# Mutating a nanobody against a Sphingomonas CENP-V/GFA protein

The target was a CENP-V/GFA domain-containing protein from Sphingomonas, possibly one domain of a longer chain.

Target sequence: MSGLTASCACGAVTVTVPRRPDYINDCNCSLCTKLGTTWVYYAPDELIVDETGLDSFVRSDLAEAFLRTFRCAHCGCVTHWRLIRPYDPPRAGVNAQLFEPGVLDGIEVRLVDGRSW

The binder was a 125-residue nanobody.

Starting sequence: QVQLQESGGGLVQAGGSLRLSCAASGRTDSLNSMGWFRKAPGKEREFVAAINLSYDRTYYADSVKGRFAFSRDNAKNTVYLQMNSLKPEDTAVYYCVAVAFSFGYSKYDDEYYYWGQGTQVTVSS

Predicted complex (target, then binder):
């Protein structure tokens, strides 16, 4: 039982993943900056999460949106995203900020320049 | 689903120029970014340049800024790397790369899913 669990602030939503991620993706684009999110990636079937009743949105400010972002309907914490277009390799993202302090210690942070993208 | 074919490599004297081409085929409408990496003998694979296919913005490794220019034609299926003022240290196999989506440009080769076979560039002194 070596899985890791991320939780929203109120505890209503948990996302369980099977292992520590290889890196944390820290994107400086306007949405990620405004949300305060960083991301860790897994295959889509590696996320264990009940999406029933979650809020979600698709960015409307891009020429072509490619993911749907989920959040807890009670406390508003952004939890994860799913692709809405087929991509190779397929992946899903979990908000790294929702893991308890220390869980992701020592994992490489990769800065992504989404602002200039 | 996407195939990348490089061309334009060859032997050139230091100070000379080459233009690399990369033709993409298959489901190219799904691509978000294309780029170039290079592998010299005894060195790790190195980021060279990338382009955002939606906005035509280009990004370069520090070692090539001002000497290399990335462009594409209007059909968006072919990209070019104009390499000027070539140095012997630019000698490498150059790989065209592509990915379906990116949150930003990446210097990390594991962010690119599609790879060409490579084209050799040799710069003699």
């Amino acid at each position: 039982m070596s899985g890791l669990t991320a939780s929203c602030a109120c505890g209503a939503v948990t996302v369980t993943v099977p292992r520590r991620p290889d890196y944390i993706n820290d994107c400086n684009c306007s949405l990620c900056t405004k949300l305060g999110t960083t991301w860790v990636y897994y295959a889509p079937d590696e996320l264990i999460v009940d999406e029933t009743g979650l809020d979600s949105f698709v960015r409307s400010d891009l020429a072509e949106a490619f993911l749907r972002t989920f959040r807890c309907a009670h406390c508003g914490c952004v939890t994860h995203w799913r692709l809405i277009r087929p991509y190779d390799p397929p992946r899903a993202g979990v908000n790294a900020q929702l893991f308890e302090p220390g869980v992701l210690d020592g994992i490489e942070v990769r800065l992504v320049d989404g602002r200039s993208w | 689903q996407v195939q990348l074919q490089e061309s334009g490599g060859g032997l050139v004297q230091a100070g000379g120029s080459l233009r690399l081409s990369c033709a993409a085929s298959g489901r190219t409408d799904s691509l978000n970014s294309m780029g170039w990496f290079r592998k010299a003998p005894g060195k790790e694979r190195e980021f060279v340049a990338a382009i955002n296919l939606s906005y035509d913005r280009t990004y370069y490794a520090d070692s090539v800024k001002g000497r290399f220019a990335f462009s594409r034609d209007n059909a968006k299926n072919t990209v070019y790397l104009q390499m000027n003022s070539l140095k012997p240290e630019d000698t490498a196999v150059y790989y065209c790369v592509a990915v379906a989506f990116s949150f930003g440009y990446s210097k990390y080769d594991d962010e690119y899913y599609y790879w060409g076979q490579g084209t050799q560039v040799t710069v003699s002194s």

The target's site spanned strands bearing Trp39, Tyr41, Leu67, Trp81, Leu83 and Arg110, and loops bearing Phe66, Pro86 to Pro89, and Trp117. Both chains are numbered sequentially, without an antibody numbering scheme.

All structures and effects on binding were computed from a model's assessment of the interface, and none was measured. Each trial mutated the parent sequence, meaning the best binder so far, and was compared with it. The starting design had no reliable pose on the target.

## Trial 1: N52I and Y108D

The binder's Asn52 in CDR2 became a hydrophobic isoleucine, and Tyr108 in CDR3 an acidic aspartate. Neither had dependable contacts beforehand. The variant ranked worse and was dropped. Its placement was also uncertain, leaving no structural explanation.

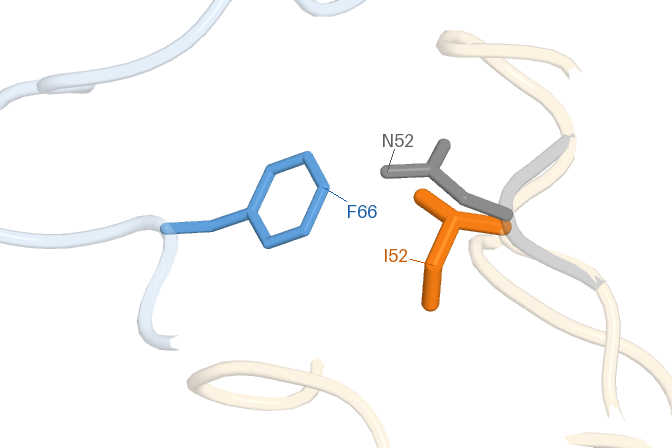
Overlay of N52I near the target's Phe66, with the old side chain gray, the new one orange and target residues blue. Dashes in these pictures mark polar contacts in a single prediction; the text follows the consensus of the predictions, so the two can differ.

## Trial 2: D29W and S102E

Tryptophan replaced Asp29 in CDR1, and glutamate replaced Ser102 in CDR3, both without known partners. Predicted binding was weaker. The added bulk and relocated charge produced no trustworthy pose, and the parent sequence stayed.

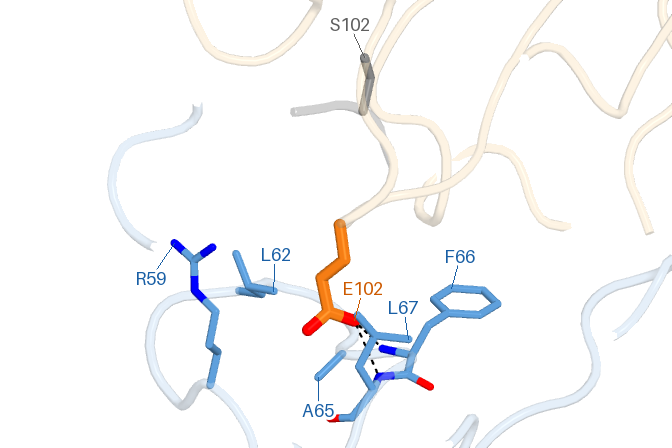
Overlay of S102E near the target's Arg59, Leu62, Phe66 and Leu67.

## Trial 3: F101M and Y108T

Two CDR3 aromatics with no established contacts, Phe101 and Tyr108, became methionine and threonine. This pair underperformed in silico and was discarded. The model still could not place the binder, so the cost of each ring was unknown.

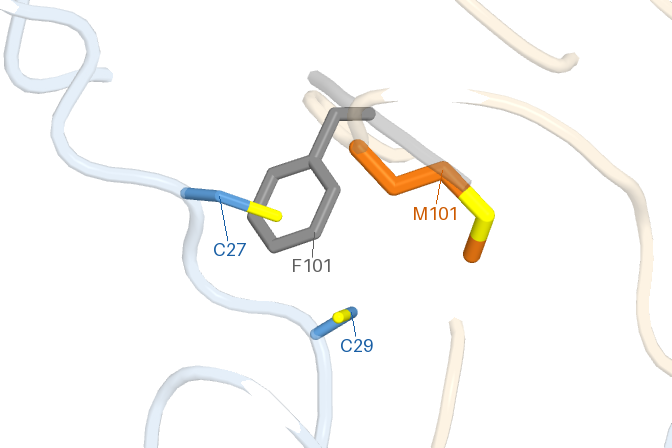
Overlay of F101M near the target's Cys27 and Cys29.

## Trial 4: R57L and F101Y

Arg57 in CDR2 lost its charge to leucine, while Phe101 gained a hydroxyl as tyrosine. Their original partners were undefined. The result was a poorer predicted binder, again without a reliable pose to interpret, and it was set aside.

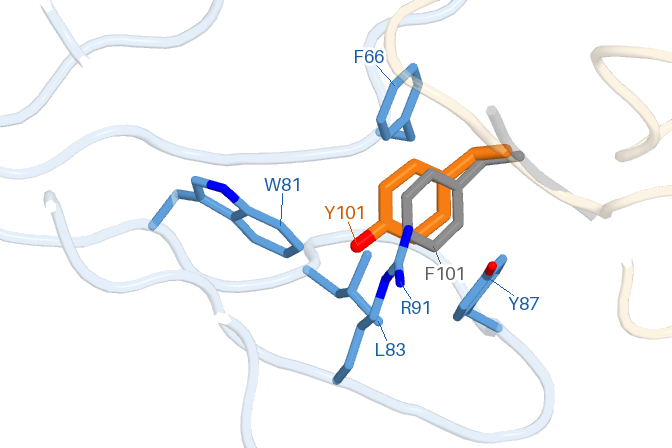
F101Y with the target's Phe66, Trp81, Leu83, Tyr87 and Arg91.

## Trial 5: A100G and S106T

In CDR3, Ala100 lost a methyl group and Ser106 gained one, neither having had definable contacts. The variant ranked far better and became the parent sequence.

The binder now had a credible pose. Gly100 lay lightly against the target's Tyr87, Asp88 and Pro89, while Thr106 made no consistent contact. Glycine's small size and backbone freedom may have let CDR3 settle beside this loop, although the two mutations were not tested separately.

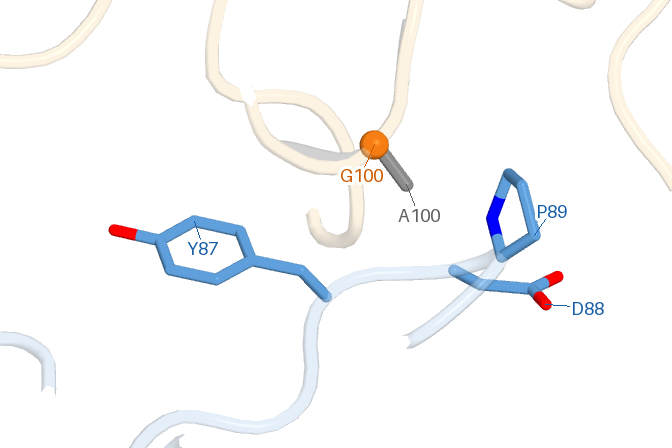
Overlay of A100G near the target's Tyr87, Asp88 and Pro89.

## Trial 6: N52L and F101A

Leucine replaced Asn52, which grazed the target's Trp117. Alanine replaced Phe101, which sat against the target's Phe66, Trp81, Leu83, Tyr87 and Arg91. The variant was predicted to bind worse and was not kept.

Leu52 found no steady partner, and Ala101 reached only Leu83. Removing the ring probably left a hydrophobic patch poorly filled. New contacts elsewhere, including a salt bridge from the binder's Glu111 to the target's Arg91, did not compensate.

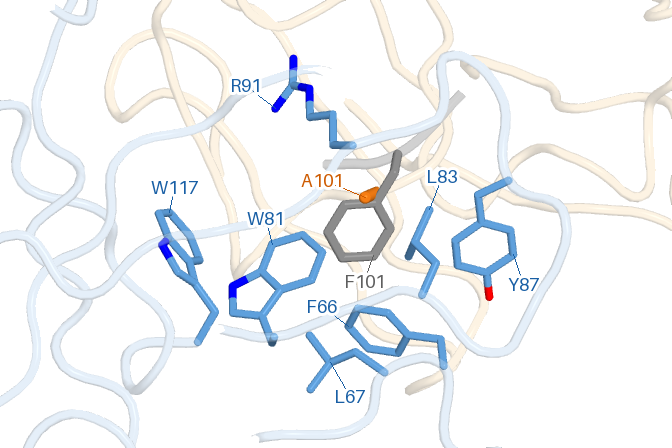
F101A with the target's Phe66, Trp81, Leu83, Tyr87 and Arg91.

## Trial 7: S33T and I51H

Ser33 in CDR1 became threonine, and Ile51 in CDR2 became histidine. Neither had touched the target consistently. Together they outperformed the parent sequence in silico and were carried forward.

Thr33 and the binder's Asn52 now rested on the target's Trp117, which His51 brushed. The binder's Ser30 gained a hydrogen bond to the target's Asp88. In CDR3, Phe103 left the target's Trp117 and gained its Cys27, while Phe101 lost its contact with Tyr87. The benefit may have come from this broader resettling.

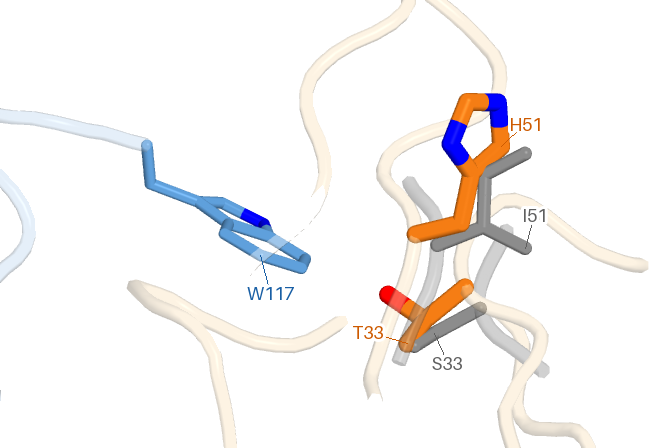
S33T and I51H with the target's Trp117.

## Trial 8: S30Y and G100I

Tyrosine replaced Ser30 in CDR1, and isoleucine replaced Gly100. Both original residues formed backbone-to-backbone hydrogen bonds with the target's Asp88. Ser30 also made another hydrogen bond to it and nestled against Tyr87. Predicted binding was far weaker, and the pair was rejected.

No reliable pose remained. Backbone pairing requires a close approach, which the larger side chains plausibly obstructed.

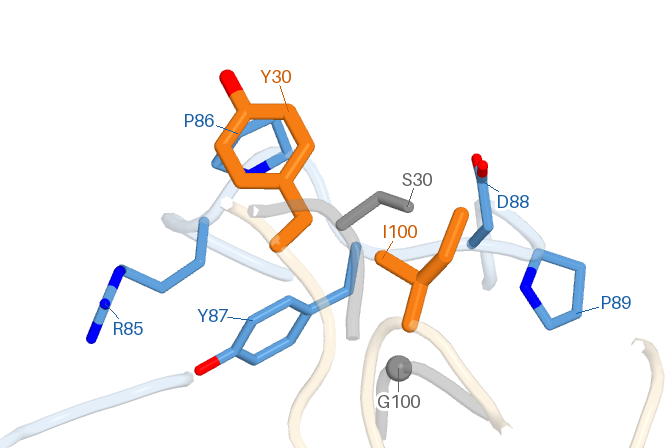
Overlay of S30Y and G100I near the target's Arg85 to Pro89.

## Trial 9: Y55W and F101K

Tyr55 in CDR2, which touched the target's Phe66 and hydrogen-bonded to its Glu64 backbone, became tryptophan. Phe101, lying against the target's Phe66, Leu67, Trp81 and Leu83, became lysine. The variant ranked far worse and was dropped.

The model lost confidence in the pose. Burying lysine's charge among hydrophobic residues would be costly, though losing the Tyr55 hydroxyl may also have mattered.

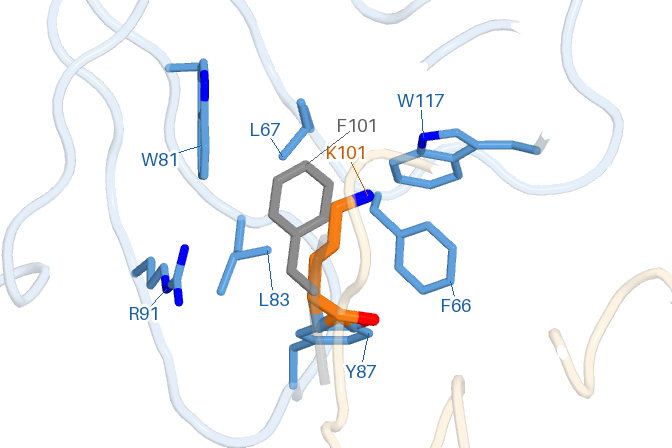
F101K with the target's Phe66, Leu67, Trp81 and Leu83.

## Trial 10: S30Y and A50R

Ser30, hydrogen-bonded to the target's Asp88, again became tyrosine. Ala50 in CDR2, resting on the target's Trp117, became arginine. This was a far poorer predicted binder, so the parent sequence stood.

Tyr30 lay along the target's Pro86 to Asp88 but lost the hydrogen bonds. Arg50 bonded to the target's Ser116 backbone, while the binder's Phe103 lost the target's Cys27 and Trp39. Either large residue could have displaced the binder. Since a pose survived with Tyr30 here, G100I probably contributed to its loss in trial 8.

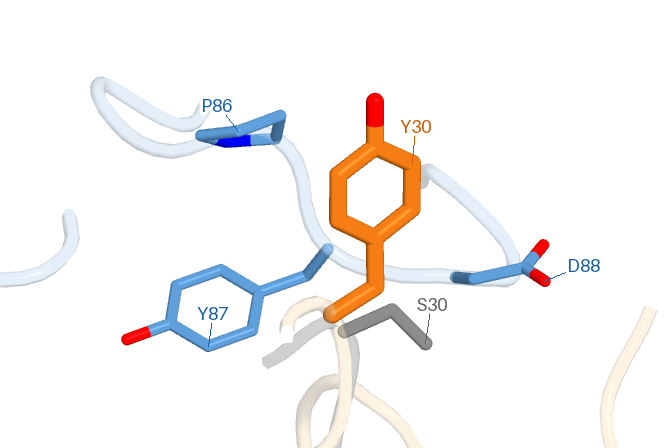
S30Y with the target's Pro86, Tyr87 and Asp88.

## Trial 11: D29S and S30A

In CDR1, Asp29, which skimmed the target's Tyr87, became serine. Ser30, which lay against Tyr87 and hydrogen-bonded to Asp88, became alanine. The variant was predicted to bind better and became the parent sequence.

Ser29 still only skimmed Tyr87. Ala30 kept the packing and the backbone bond to Asp88, so the serine hydroxyl appeared dispensable. Removing a negative charge near the target's Asp88 may have helped, but no new contact explained the gain.

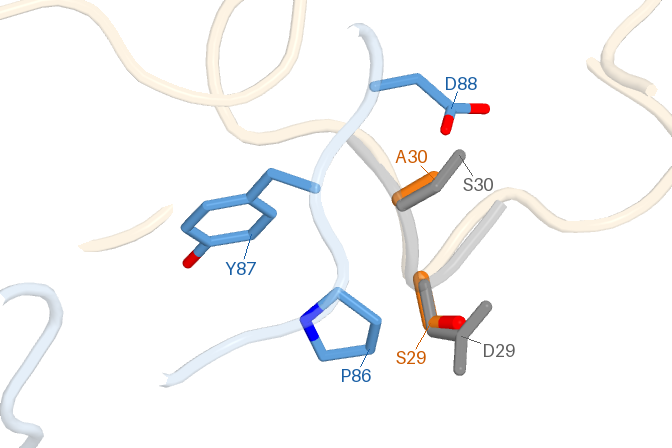
D29S and S30A with the target's Pro86, Tyr87 and Asp88.

## Trial 12: S102P and Y105W

In CDR3, proline replaced Ser102, which lightly touched the target's Trp117. Tryptophan replaced Tyr105, which grazed the target's Val112, Asp113 and Trp117. The pair underperformed by a wide margin in silico and was discarded.

Trp105 kept the same faint contacts, and Pro102 met the target's Phe66 and Tyr87. The binder's Phe101 shifted from the target's Phe66 and Leu67 to its Tyr41 and Arg91, and the binder's Arg27 lost a hydrogen bond to the target's Pro86 backbone. Proline's rigid backbone may have reshaped CDR3.

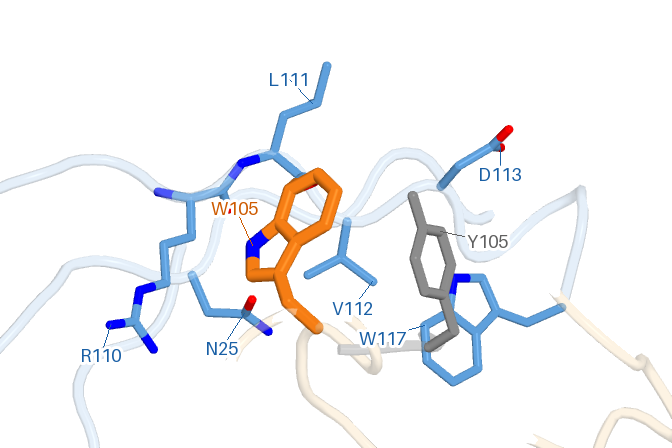
Overlay of Y105W near the target's Val112, Asp113 and Trp117.

## Trial 13: Y105W and D109E

Tyr105, with its light contacts around the target's Trp117, again became tryptophan. Asp109 in CDR3, which had no steady partner, became glutamate. Predicted binding was about the same, and the parent sequence was retained.

Trp105 settled on the target's Asp113 and Trp117, while Glu109 stayed unengaged. The binder's Arg57 and Tyr59 also gained contacts around Trp117, but its Phe103 lost the target's Leu67. Tryptophan's apparent acceptability here pointed to proline as the likelier problem in trial 12.

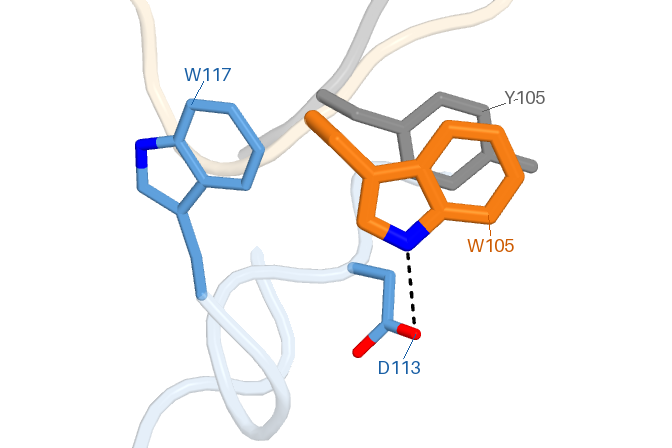
Y105W with the target's Asp113 and Trp117.

## Trial 14: D110Y and Y114F

In CDR3, Asp110, salt-bridged to the target's Arg110, became tyrosine. Tyr114, which lay on the target's Asp88 and hydrogen-bonded to it, became phenylalanine. The variant ranked far worse and was not kept.

It had no dependable pose. Losing both a carboxylate and a hydroxyl probably removed polar anchors at separate parts of the site.

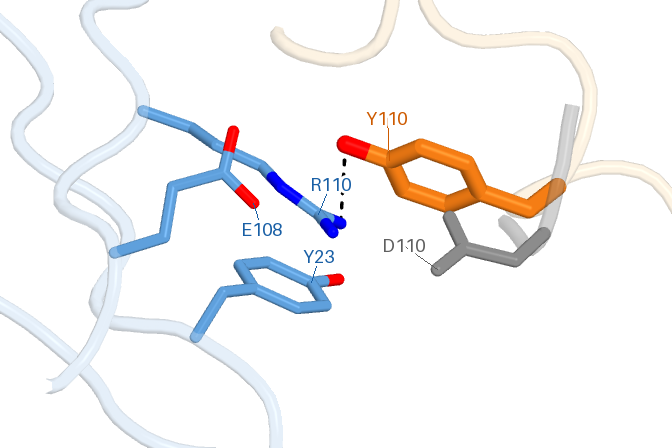
D110Y with the target's Tyr23, Glu108 and Arg110.

## Trial 15: T33I and S102T

Thr33, no longer in steady contact in this parent sequence, became isoleucine. Ser102, at the edge of the target's Trp117, became threonine. The variant ranked about level, and neither mutation was adopted.

Ile33 reached the target's Trp117, and Thr102 brushed its Tyr41. The binder's Phe103 gained a backbone hydrogen bond to Tyr41 and a contact with the target's Val112. As in trial 13, extra contacts brought no predicted advantage.

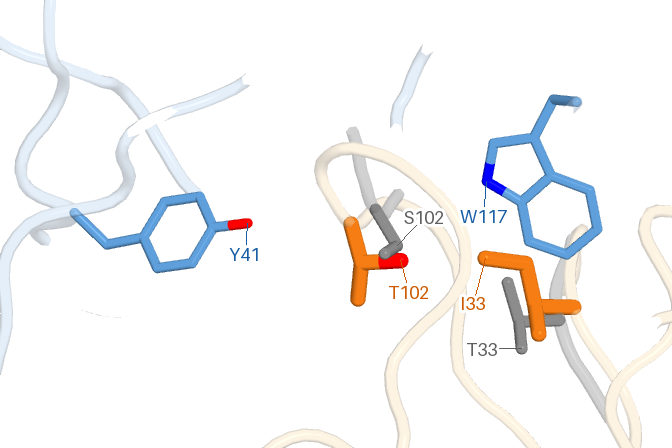
T33I and S102T with the target's Tyr41 and Trp117.

## Trial 16: A30K and D110W

Lysine replaced Ala30, which sat against the target's Tyr87 and paired with its Asp88 backbone. Tryptophan replaced Asp110, the partner of the target's Arg110. Predicted binding fell sharply, and the pair was dropped.

The pose became unreliable. Although lysine could in principle attract Asp88, crowding that loop, losing the salt bridge, or both probably outweighed any benefit.

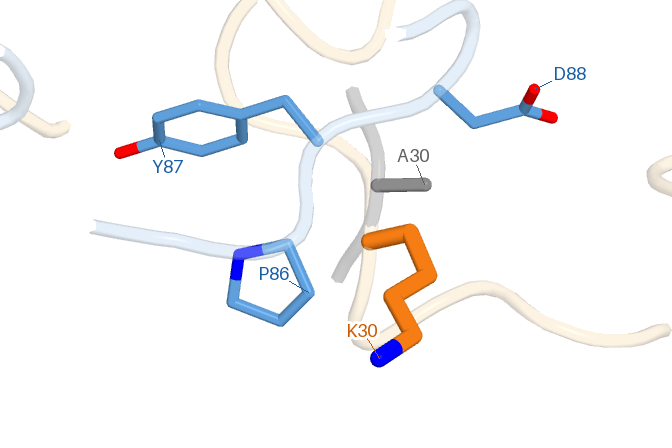
A30K with the target's Pro86, Tyr87 and Asp88.

## Trial 17: D110F and Y114H

Asp110, paired with the target's Arg110, became phenylalanine, and Tyr114, bonded to the target's Asp88, became histidine. The variant was a far poorer predicted binder and was rejected.

Again the binder could not be placed with confidence. Every aromatic replacement of Asp110 had ended this way, suggesting that its charge mattered, although each came with a second mutation.

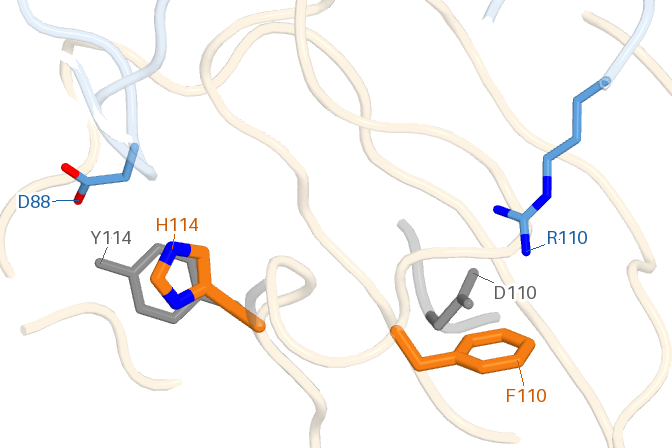
Overlay of D110F and Y114H near the target's Asp88 and Arg110.

## The resulting design

The best design came from trial 11 and carried D29S, S30A, S33T, I51H, A100G and S106T. It ranked far better than the start, with a confidently predicted interface.

Final sequence: QVQLQESGGGLVQAGGSLRLSCAASGRTSALNTMGWFRKAPGKEREFVAAHNLSYDRTYYADSVKGRFAFSRDNAKNTVYLQMNSLKPEDTAVYYCVAVGFSFGYTKYDDEYYYWGQGTQVTVSS

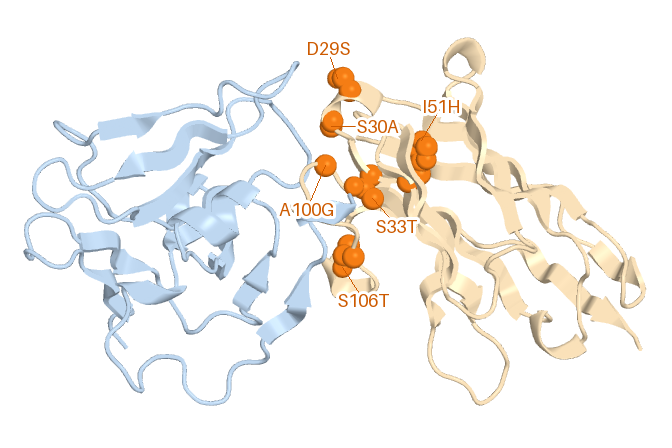
The final complex, with the target pale blue, the binder pale orange and side chains that differ from the start as orange spheres.

## What this target wants from a binder

The predictions favored a close approach to the target's Pro86 to Pro89 loop. Small binder residues, Ala30 and Gly100, allowed backbone hydrogen bonds to Asp88, which also took a salt bridge from the binder's Arg27 and a hydrogen bond from its Tyr114.

On the target's hydrophobic surface, they favored phenylalanine. The binder's Phe101 covered Phe66, Leu67, Trp81 and Leu83. Its Phe103, never mutated, covered Cys27, Cys32, Trp39, Tyr41, Leu67 and Trp81. At the target's Arg110, the favored arrangement was salt bridges from the binder's Asp110 and Glu111, with its Tyr108 packed alongside.

Added packing on the target's Trp117 gave no consistent predicted benefit. Allowing for the fact that mutations always came in pairs, the predictions argued against bulk at binder positions 30 and 100, a small or charged residue at 101, proline at 102, and giving up the acid at 110 or the tyrosine at 114.